Mutating a nanobody against an ACT domain-containing protein

The target is an ACT domain-containing protein: MKDLKVSLENRPGTLADLSEALGKAGVNIEGICGFAYEDRGGEDSEFITHIAHILVDDSVSAKKVLKSAGIKVDDEREALVIDVKDRPGELAMVTRRISDAGINIEYFYTATRTRMVLGVTDPKNARTLLGVRFAPA

The starting nanobody, numbered sequentially along its chain: QVQLVESGGGLVQPGGSLRLSCAASGSISSLNIMGWYRQAPGEQRESVASMNSLGKTKYADSVKGRFTISRDNAKNTVALQMNSLKPEDTAVYYCHALDIWIGAEYHYWGQGTQVTVSS

Computed backbone of the complex, before any changes:
């Protein structure tokens, strides 16, 4: 799966426009998060950049759809997606295993169907460590 | 990783113009923010102009109306058109790029290009 990085204007409807464009094309949003970045170089509120990370299975189709809707995809990267059972302690077990291997988690967010997206310093070793749960399935 | 290379600096008389260019390499897509900083001898580095990936721009008050930032995403370049140059604009100009991800900011700097405004 791919994590698409998208810049959105800070105004009503921007996420709805993105979601509608993908939905009309049959592209499922497998996970999503959003945050705002303020440039330290000024007090201009119009220079706030809103970033969305969008997990998709077919990044080629998703990028084409978003471009046609006037929505720019800034970048993409391979996503490490893990299954985490929806009960107490399950995330702790998985993240402790990653920590014990000396792998840092640089970012994370939830995905649909009780999954997590992890950004890690050593994705090859993380995939090996967690093997079957991260294999192409 | 992104590498930035500036060009277009030089010596110019007051009232003249220069165009700075910066080429980004190693990037597949647009960086979130690209812009220009400058540093005169004995001074702190200061922001001159910035453009985000949505085309929004920001300028230092001292350069508004004289400088124009532009971006060519197909070439991964950012440029600064500097008009009506003043001796106070004399500095080393640095290209800056910012790659923003959840939980991380990656700042990239060029080596700088000298701009000298002198009669």
């Amino acid at each position: 799966m791919k994590d698409l990085k998208v810049s959105l204007e800070n105004r009503p409807g921007t996420l709805a426009d993105l979601s509608e464009a993908l939905g009309k094309a049959g592209v499922n949003i497998e996970g999503i998060c959003g945050f705002a970045y303020e440039d330290r170089g000024g007090e201009d509120s119009e220079f706030i950049t809103h970033i969305a990370h969008i997990l998709v299975d077919d990044s080629v189709s998703a990028k084409k759809v978003l471009k046609s809707a006037g929505i720019k995809v800034d970048d993409e990267r391979e996503a490490l997606v893990i299954d985490v059972k929806d009960r107490p302690g399950e995330l702790a077990m998985v993240t402790r295993r990653i920590s014990d291997a000396g792998i840092n988690i640089e970012y994370f967010y939830t995905a649909t169907r009780t999954r997590m997206v992890l950004g890690v310093t050593d994705p090859k070793n993380a995939r090996t460590l967690l093997g079957v749960r991260f294999a192409p399935a | 990783q992104v590498q930035l290379v500036e060009s277009g600096g030089g010596l110019v008389q007051p009232g003249g113009s220069l165009r700075l260019s910066c080429a980004a390499s190693g990037s597949i897509s647009s960086l979130n923010i690209m812009g220009w900083y400058r540093q005169a001898p004995g001074e702190q580095r200061e922001s001159v102009a910035s453009m985000n990936s949505l085309g929004k721009t920001k300028y230092a008050d001292s350069v508004k109306g004289r400088f124009t930032i532009s971006r060519d995403n197909a070439k991964n370049t950012v440029a600064l058109q500097m008009n009506s140059l003043k001796p106070e604009d004399t500095a080393v100009y640095y290209c800056h790029a910012l790659d923003i991800w959840i939980g991380a900011e990656y700042h990239y700097w060029g080596q700088g290009t000298q701009v000298t405004v002198s009669s």

All structures and binding outcomes here are computed predictions, and none has been measured in an experiment.

Design 1. We begin with M51→L + I100→M, and predicted binding is essentially unchanged. Binder residue 51, in CDR2, only grazes target F47 in either form. In CDR3, residue 100 keeps its backbone hydrogen bond to target K5 and its packing on Y37, while trading F35 for I51. One hydrophobic contact seems to stand in for another. The starting nanobody remains the current lead.

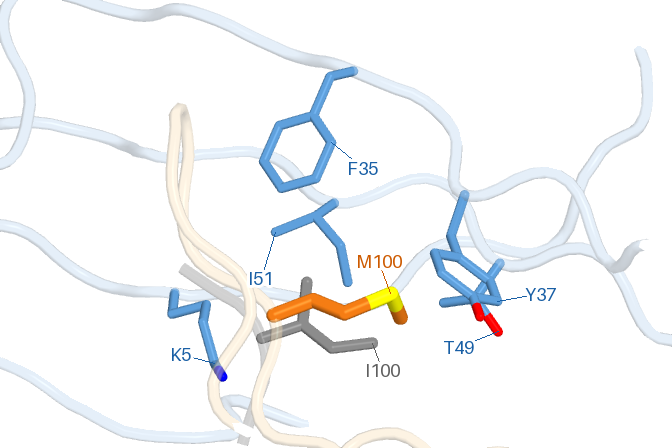
I100→M beside target K5, F35, Y37 and I51, with the old side chain gray, the new one orange and target residues blue. Only one of the repeated predictions is pictured each time, with dashes for its possible hydrogen bonds; the text counts only contacts that most of the models share.

Design 2. L54→G + L98→W scores far below the current lead. Beforehand, L54 in CDR2 rests against target S7, L8 and E9, and L98 in CDR3 against target Y37. Afterwards, the nanobody cannot be placed reliably. Glycine removes a packing side chain and tryptophan demands more room, so either could be responsible.

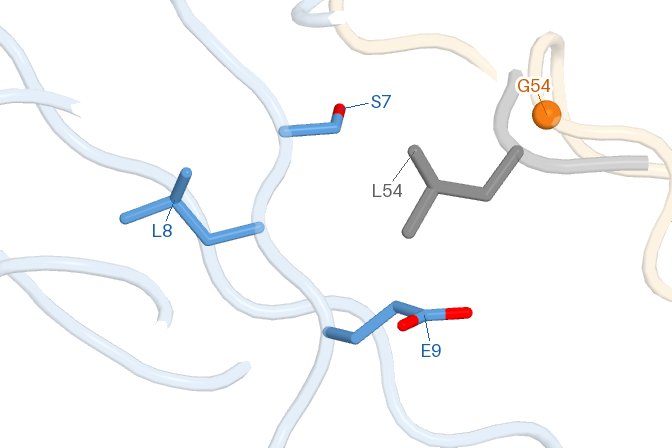
L54→G, laid onto the earlier pose, with target S7, L8 and E9.

Design 3. The single CDR2 mutation K56→S is predicted to be beneficial. Lysine and serine both lie against target F47, so the contacts do not explain the gain. Perhaps a short, uncharged side chain is easier to accommodate beside that aromatic ring. This becomes the current lead, and S56 is carried forward.

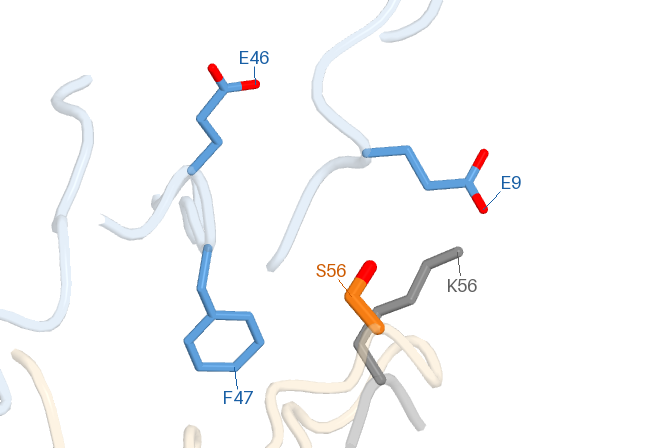
K56→S near target E9, E46 and F47.

Design 4. With S56→G + I102→Y, predicted binding is reduced. Glycine gives up most of the contact with target F47. In CDR3, I102 packs against target F35, H53 and Y107; tyrosine keeps these, reaches C33 and Y109, and hydrogen bonds to D3. Meanwhile, binder N32 loses its hydrogen bond to target D74, and binder I100 leaves target F35. The losses may outweigh the wider reach of the ring.

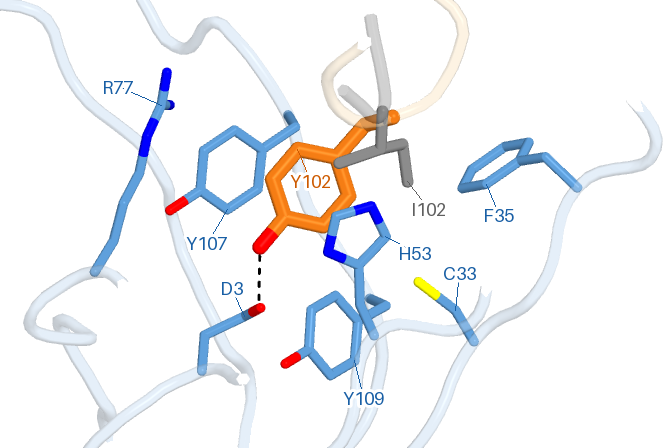
I102→Y among target D3, C33, F35, H53, Y107 and Y109.

Design 5. L54→V + I102→T is predicted to be strongly deleterious, and no dependable binding mode emerges. Valine shortens the side chain that covers target S7, L8 and E9, while threonine brings a hydroxyl to the rings of target F35, H53 and Y107. Two patches may be weakened at once.

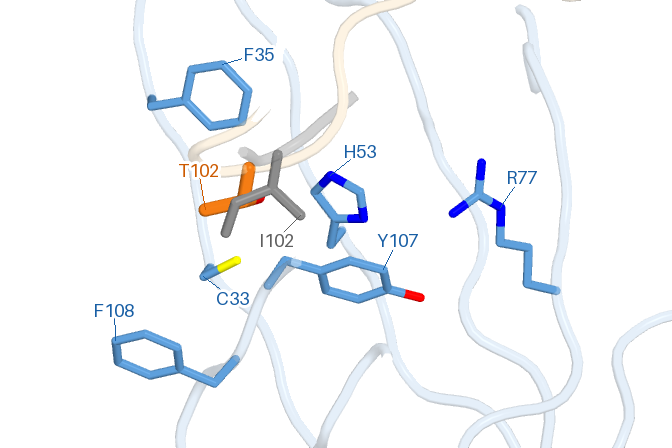
I102→T with target C33, F35, H53 and Y107.

Design 6. Next is I33→T + L54→I, which scores far below the current lead. In CDR1, I33 lies against target Y37 and F47, rings that probably favor isoleucine over the more polar threonine. At binder position 54, isoleucine keeps leucine's size but branches closer to the backbone. The resulting pose is too uncertain to show which change matters.

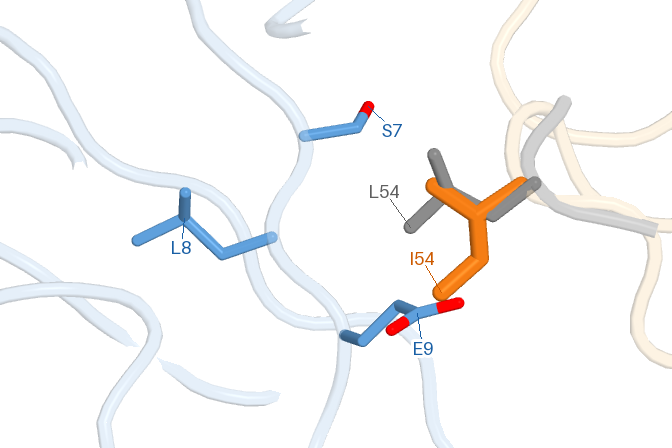
L54→I, superimposed on the earlier pose, beside target S7, L8 and E9.

Design 7. For I28→V + A104→L, predicted binding is improved. Residue 28, in CDR1, has no consistent target contact before or after. In CDR3, A104 has none either, but leucine reaches target E106 and Y107. Nearby, binder W101 gains packing on target D3 and a hydrogen bond to Y107, although binder I102 loses target F35. The added nonpolar surface at 104 is the likelier cause, but it is not tested alone. Both mutations enter the current lead.

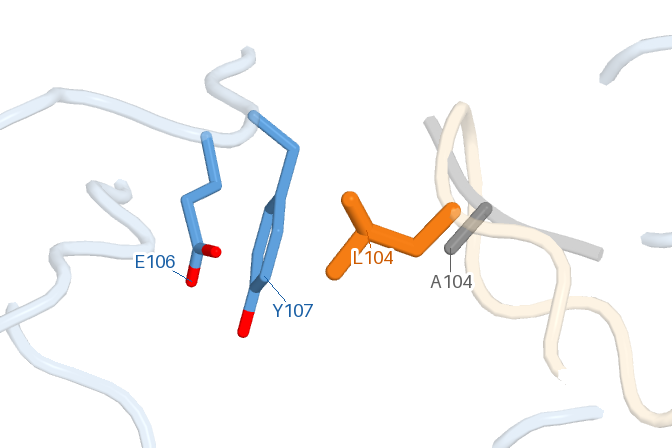
A104→L next to target E106 and Y107.

Design 8. S30→I + S53→D is predicted to be deleterious. In CDR1, residue 30 exchanges contacts with target K5 and D75 for K72 and D74. In CDR2, aspartate preserves the hydrogen bond from residue 53 to target S7, but sets a negative charge close to target D74. That repulsion is a plausible cost, as is the loss of the backbone hydrogen bond from binder I102 to target H53.

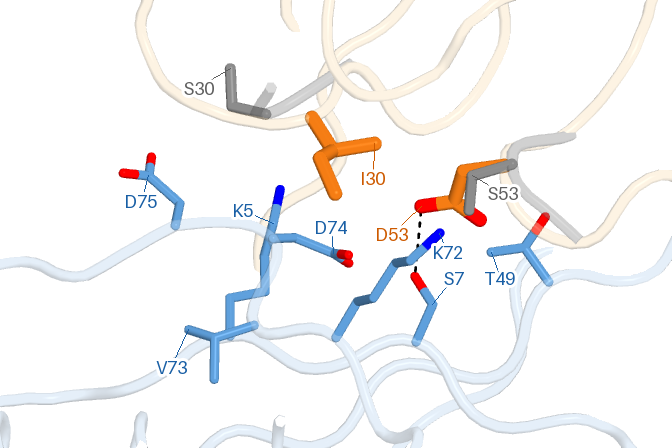
S30→I + S53→D with target K5, S7, K72, D74 and D75.

Design 9. S30→T + E105→K scores above the current lead. Binder S30 contacts target K5 and D75; threonine instead packs against K72 and D74, hydrogen bonds to K72, and pairs backbone to backbone with D74. In CDR3, lysine settles onto target Y37, which glutamate only brushes. Framework K64 also gains a salt bridge to target D44, though binder D61 approaches the same negative charge. We cannot divide the credit, and both mutations are carried forward.

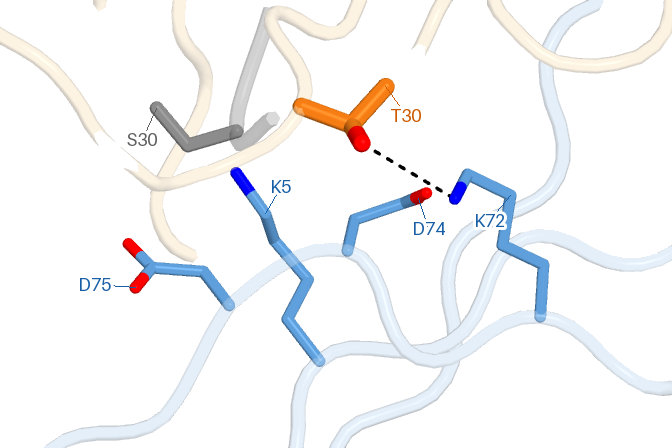
S30→T among target K5, K72, D74 and D75.

Design 10. With I102→Q alone, predicted binding is reduced. In the current lead, this isoleucine touches target C33, F35, H53, Y107 and Y109. Glutamine retains the backbone hydrogen bond to H53 but loses C33 and F35, and binder L104 comes away from target Y107. A polar amide appears to be a poorer match for this largely aromatic patch.

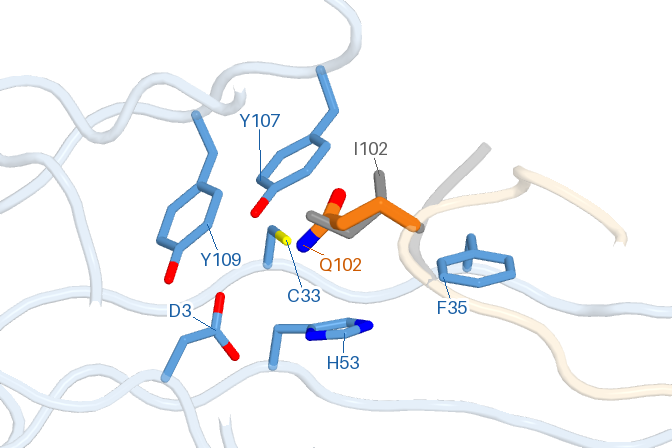
I102→Q facing target C33, F35, H53, Y107 and Y109.

Design 11. T30→R + K105→L scores below the current lead. Arginine forms a salt bridge with target D74 but gives up threonine's hydrogen bond to K72. Leucine lies on target Y37 as lysine does. In the framework, K64 loses its salt bridge to target D44, and N73 its contact with target K72. The new charge pair apparently does not make up for these losses.

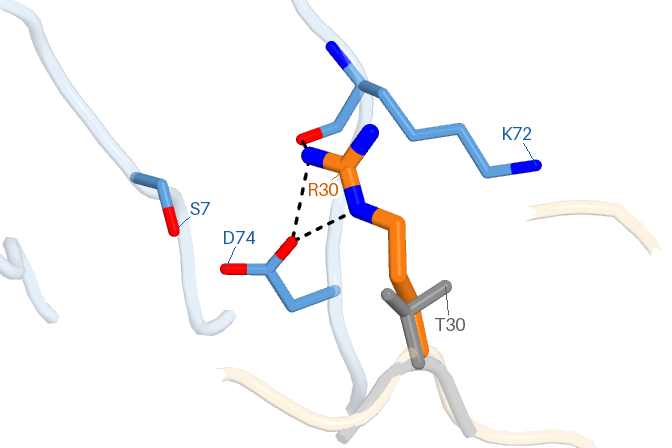
T30→R near target S7, K72 and D74.

Design 12. N52→D + L104→R is predicted to be highly deleterious. In CDR2, residue 52 stays on target F47 but loses its hydrogen bond to T49, possibly because aspartate lacks asparagine's donor group. Arginine at 104 finds no lasting contact, where leucine covers target E106 and Y107. The salt bridges from binder K58 and K64 to target D39 and D44 also disappear, so the disturbance extends beyond the mutated sites.

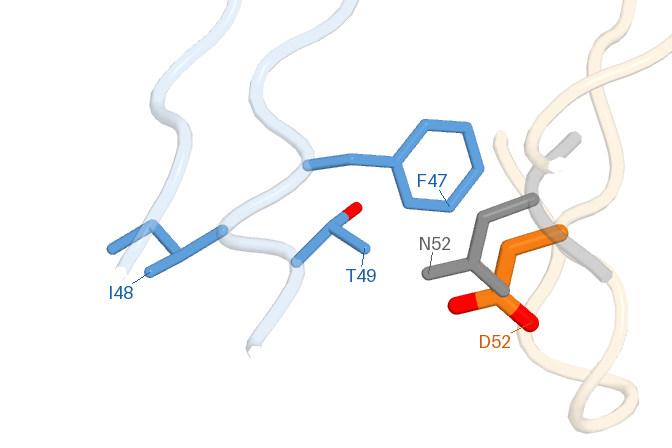
N52→D alongside target F47, I48 and T49.

Design 13. With T30→Y + I102→Y, predicted binding is sharply reduced, and the complex has no trustworthy arrangement. Large rings replace compact side chains at both the target K72/D74 site and the patch around target H53. Binder Y102 is compatible with a defined pose in design 4, which casts suspicion on Y30 or the combination, although the background differs.

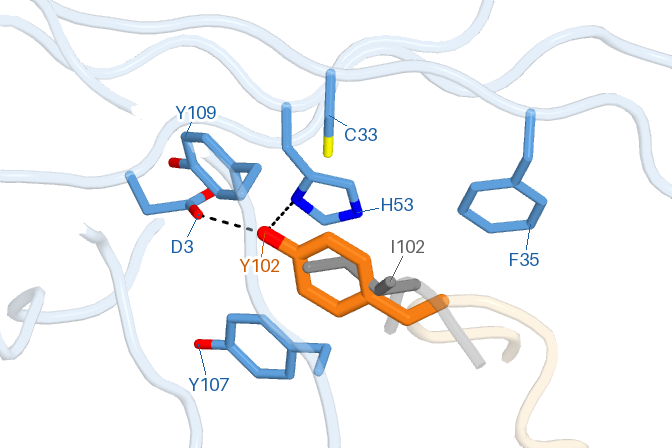
I102→Y with target D3, F35, H53, Y107 and Y109.

Design 14. The neighboring CDR1 mutations S29→Y + T30→F score far below the current lead. Both rings still pack, Y29 on target D75 and F30 on target K72 and D74, and the backbone pairing with D74 survives. However, the hydrogen bonds to D75 and K72 are gone, along with the framework contacts. Small hydroxyl side chains seem better suited to this charged stretch.

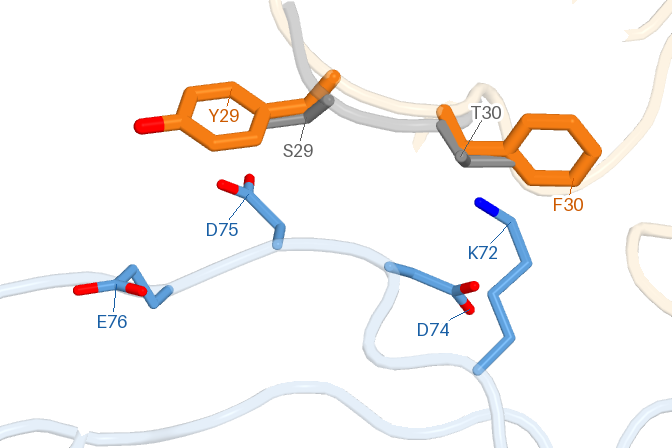
S29→Y + T30→F beside target K72, D74, D75 and E76.

Design 15. For L54→Y + K105→V, predicted binding is greatly reduced. The local contacts hardly explain it: tyrosine still covers target S7, L8 and E9, even adding a hydrogen bond to the L8 backbone, and valine still meets target Y37. More distant losses may contribute, including the bridge from binder K64 to target D44 and the packing of binder W101 on target D3.

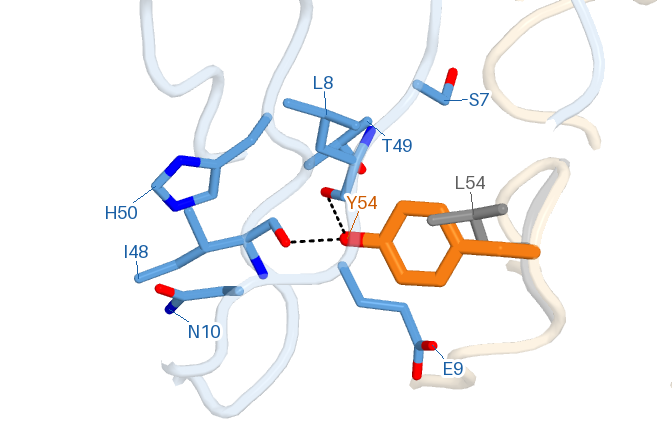
L54→Y next to target S7, L8, E9 and T49.

Design 16. K58→A + L98→Y is predicted to be neutral. In CDR2, alanine gives up lysine's salt bridge with target D39 and rests on E46 and F47. Tyrosine at 98 leaves target Y37 and hydrogen bonds to D39, while the backbone of binder Y59 gains hydrogen bonds to target G42 and S45. These new bonds may offset the lost bridge. The current lead stays as it is.

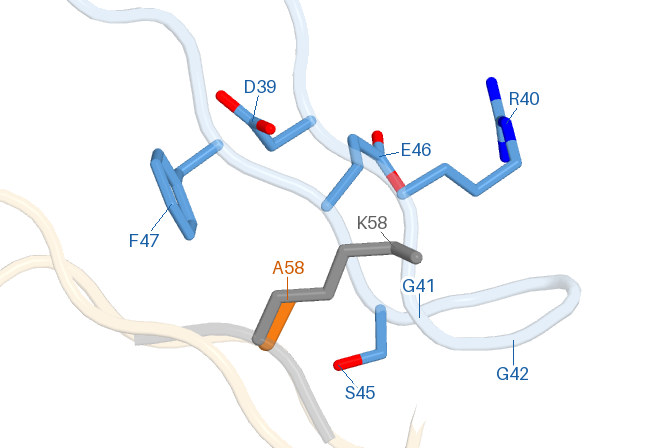
K58→A among target D39, G41, E46 and F47.

Design 17. I102→T, on its own, scores below the current lead. Threonine holds on to target F35, H53 and Y107 and the backbone hydrogen bond, but no longer reaches C33 or Y109. As with glutamine, a more polar residue covers less of the patch, suggesting that hydrophobic packing matters here.

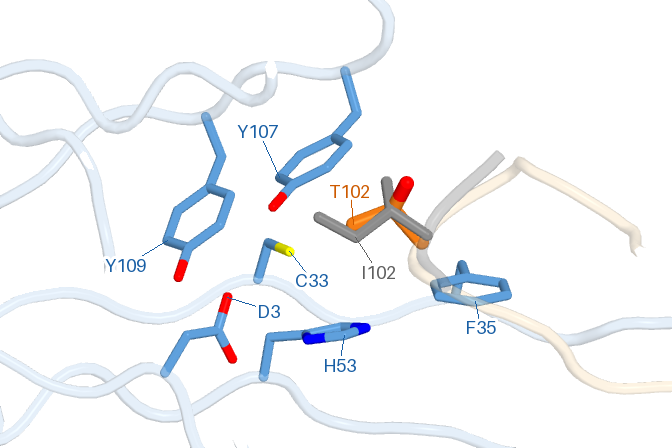
I102→T facing target C33, F35, H53, Y107 and Y109.

Design 18. W101→K + I102→Y is predicted to be severely deleterious, leaving no credible pose. In the current lead, W101 spreads across target D3, K5, H53, D75, E76, R77 and Y107, and hydrogen bonds to Y107. Despite the acidic neighbors, a flexible lysine probably cannot replace that broad ring, though the tyrosine may share the blame.

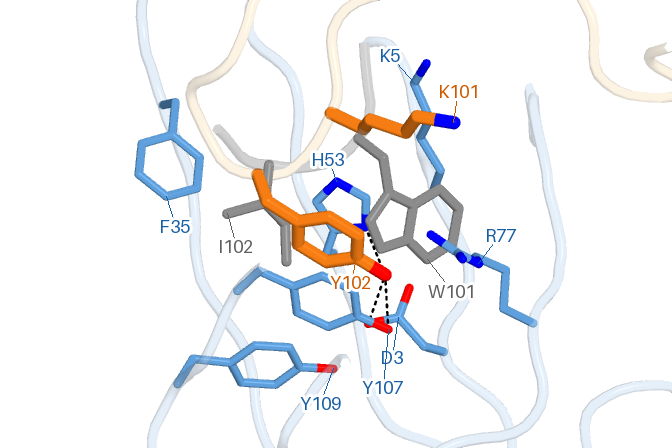
W101→K + I102→Y with target D3, K5, F35, H53, R77 and Y107.

The best overall is design 9, which carries I28→V + S30→T + K56→S + A104→L + E105→K. It scores far above the starting nanobody, and its interface is predicted with moderate confidence.

Its sequence is: QVQLVESGGGLVQPGGSLRLSCAASGSVSTLNIMGWYRQAPGEQRESVASMNSLGSTKYADSVKGRFTISRDNAKNTVALQMNSLKPEDTAVYYCHALDIWIGLKYHYWGQGTQVTVSS

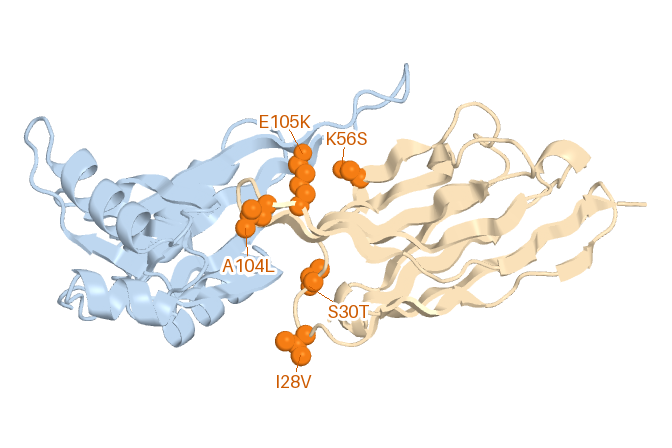
The whole final complex, with the target pale blue, the binder pale orange and side chains that differ from the start as orange spheres.

So what does this target want from a binder? In CDR3, the predictions favor a hydrophobic cluster on the target's strands: tryptophan at 101, isoleucine at 102 on the aromatic patch, and leucine at 104 reaching target E106 and Y107. Binder D99 and the backbone of residue 100 hold target K5, while binder I33, L98 and K105 gather around target Y37.

In CDR1, they favor small hydrogen-bonding residues, S29 and T30, against target K72, D74 and D75. In CDR2, they favor serine over lysine at 56 beside target F47, uncharged N52 and S53 bonding to target T49 and S7, and leucine at 54. Every replacement of that leucine scores far lower, though always alongside another mutation. Binder positions 51 and 100 tolerate a joint hydrophobic swap, and the K58 salt bridge appears dispensable when residue 98 takes over target D39.

The predictions argue most directly against polar side chains at binder position 102. On the less certain evidence of paired mutations, they also disfavor tyrosine there, bulk at 29 and 30, acids at 52 and 53, and positive charges in place of W101 or L104. An extra hydrogen bond or salt bridge is no guarantee of better predicted binding when existing contacts are lost along the way.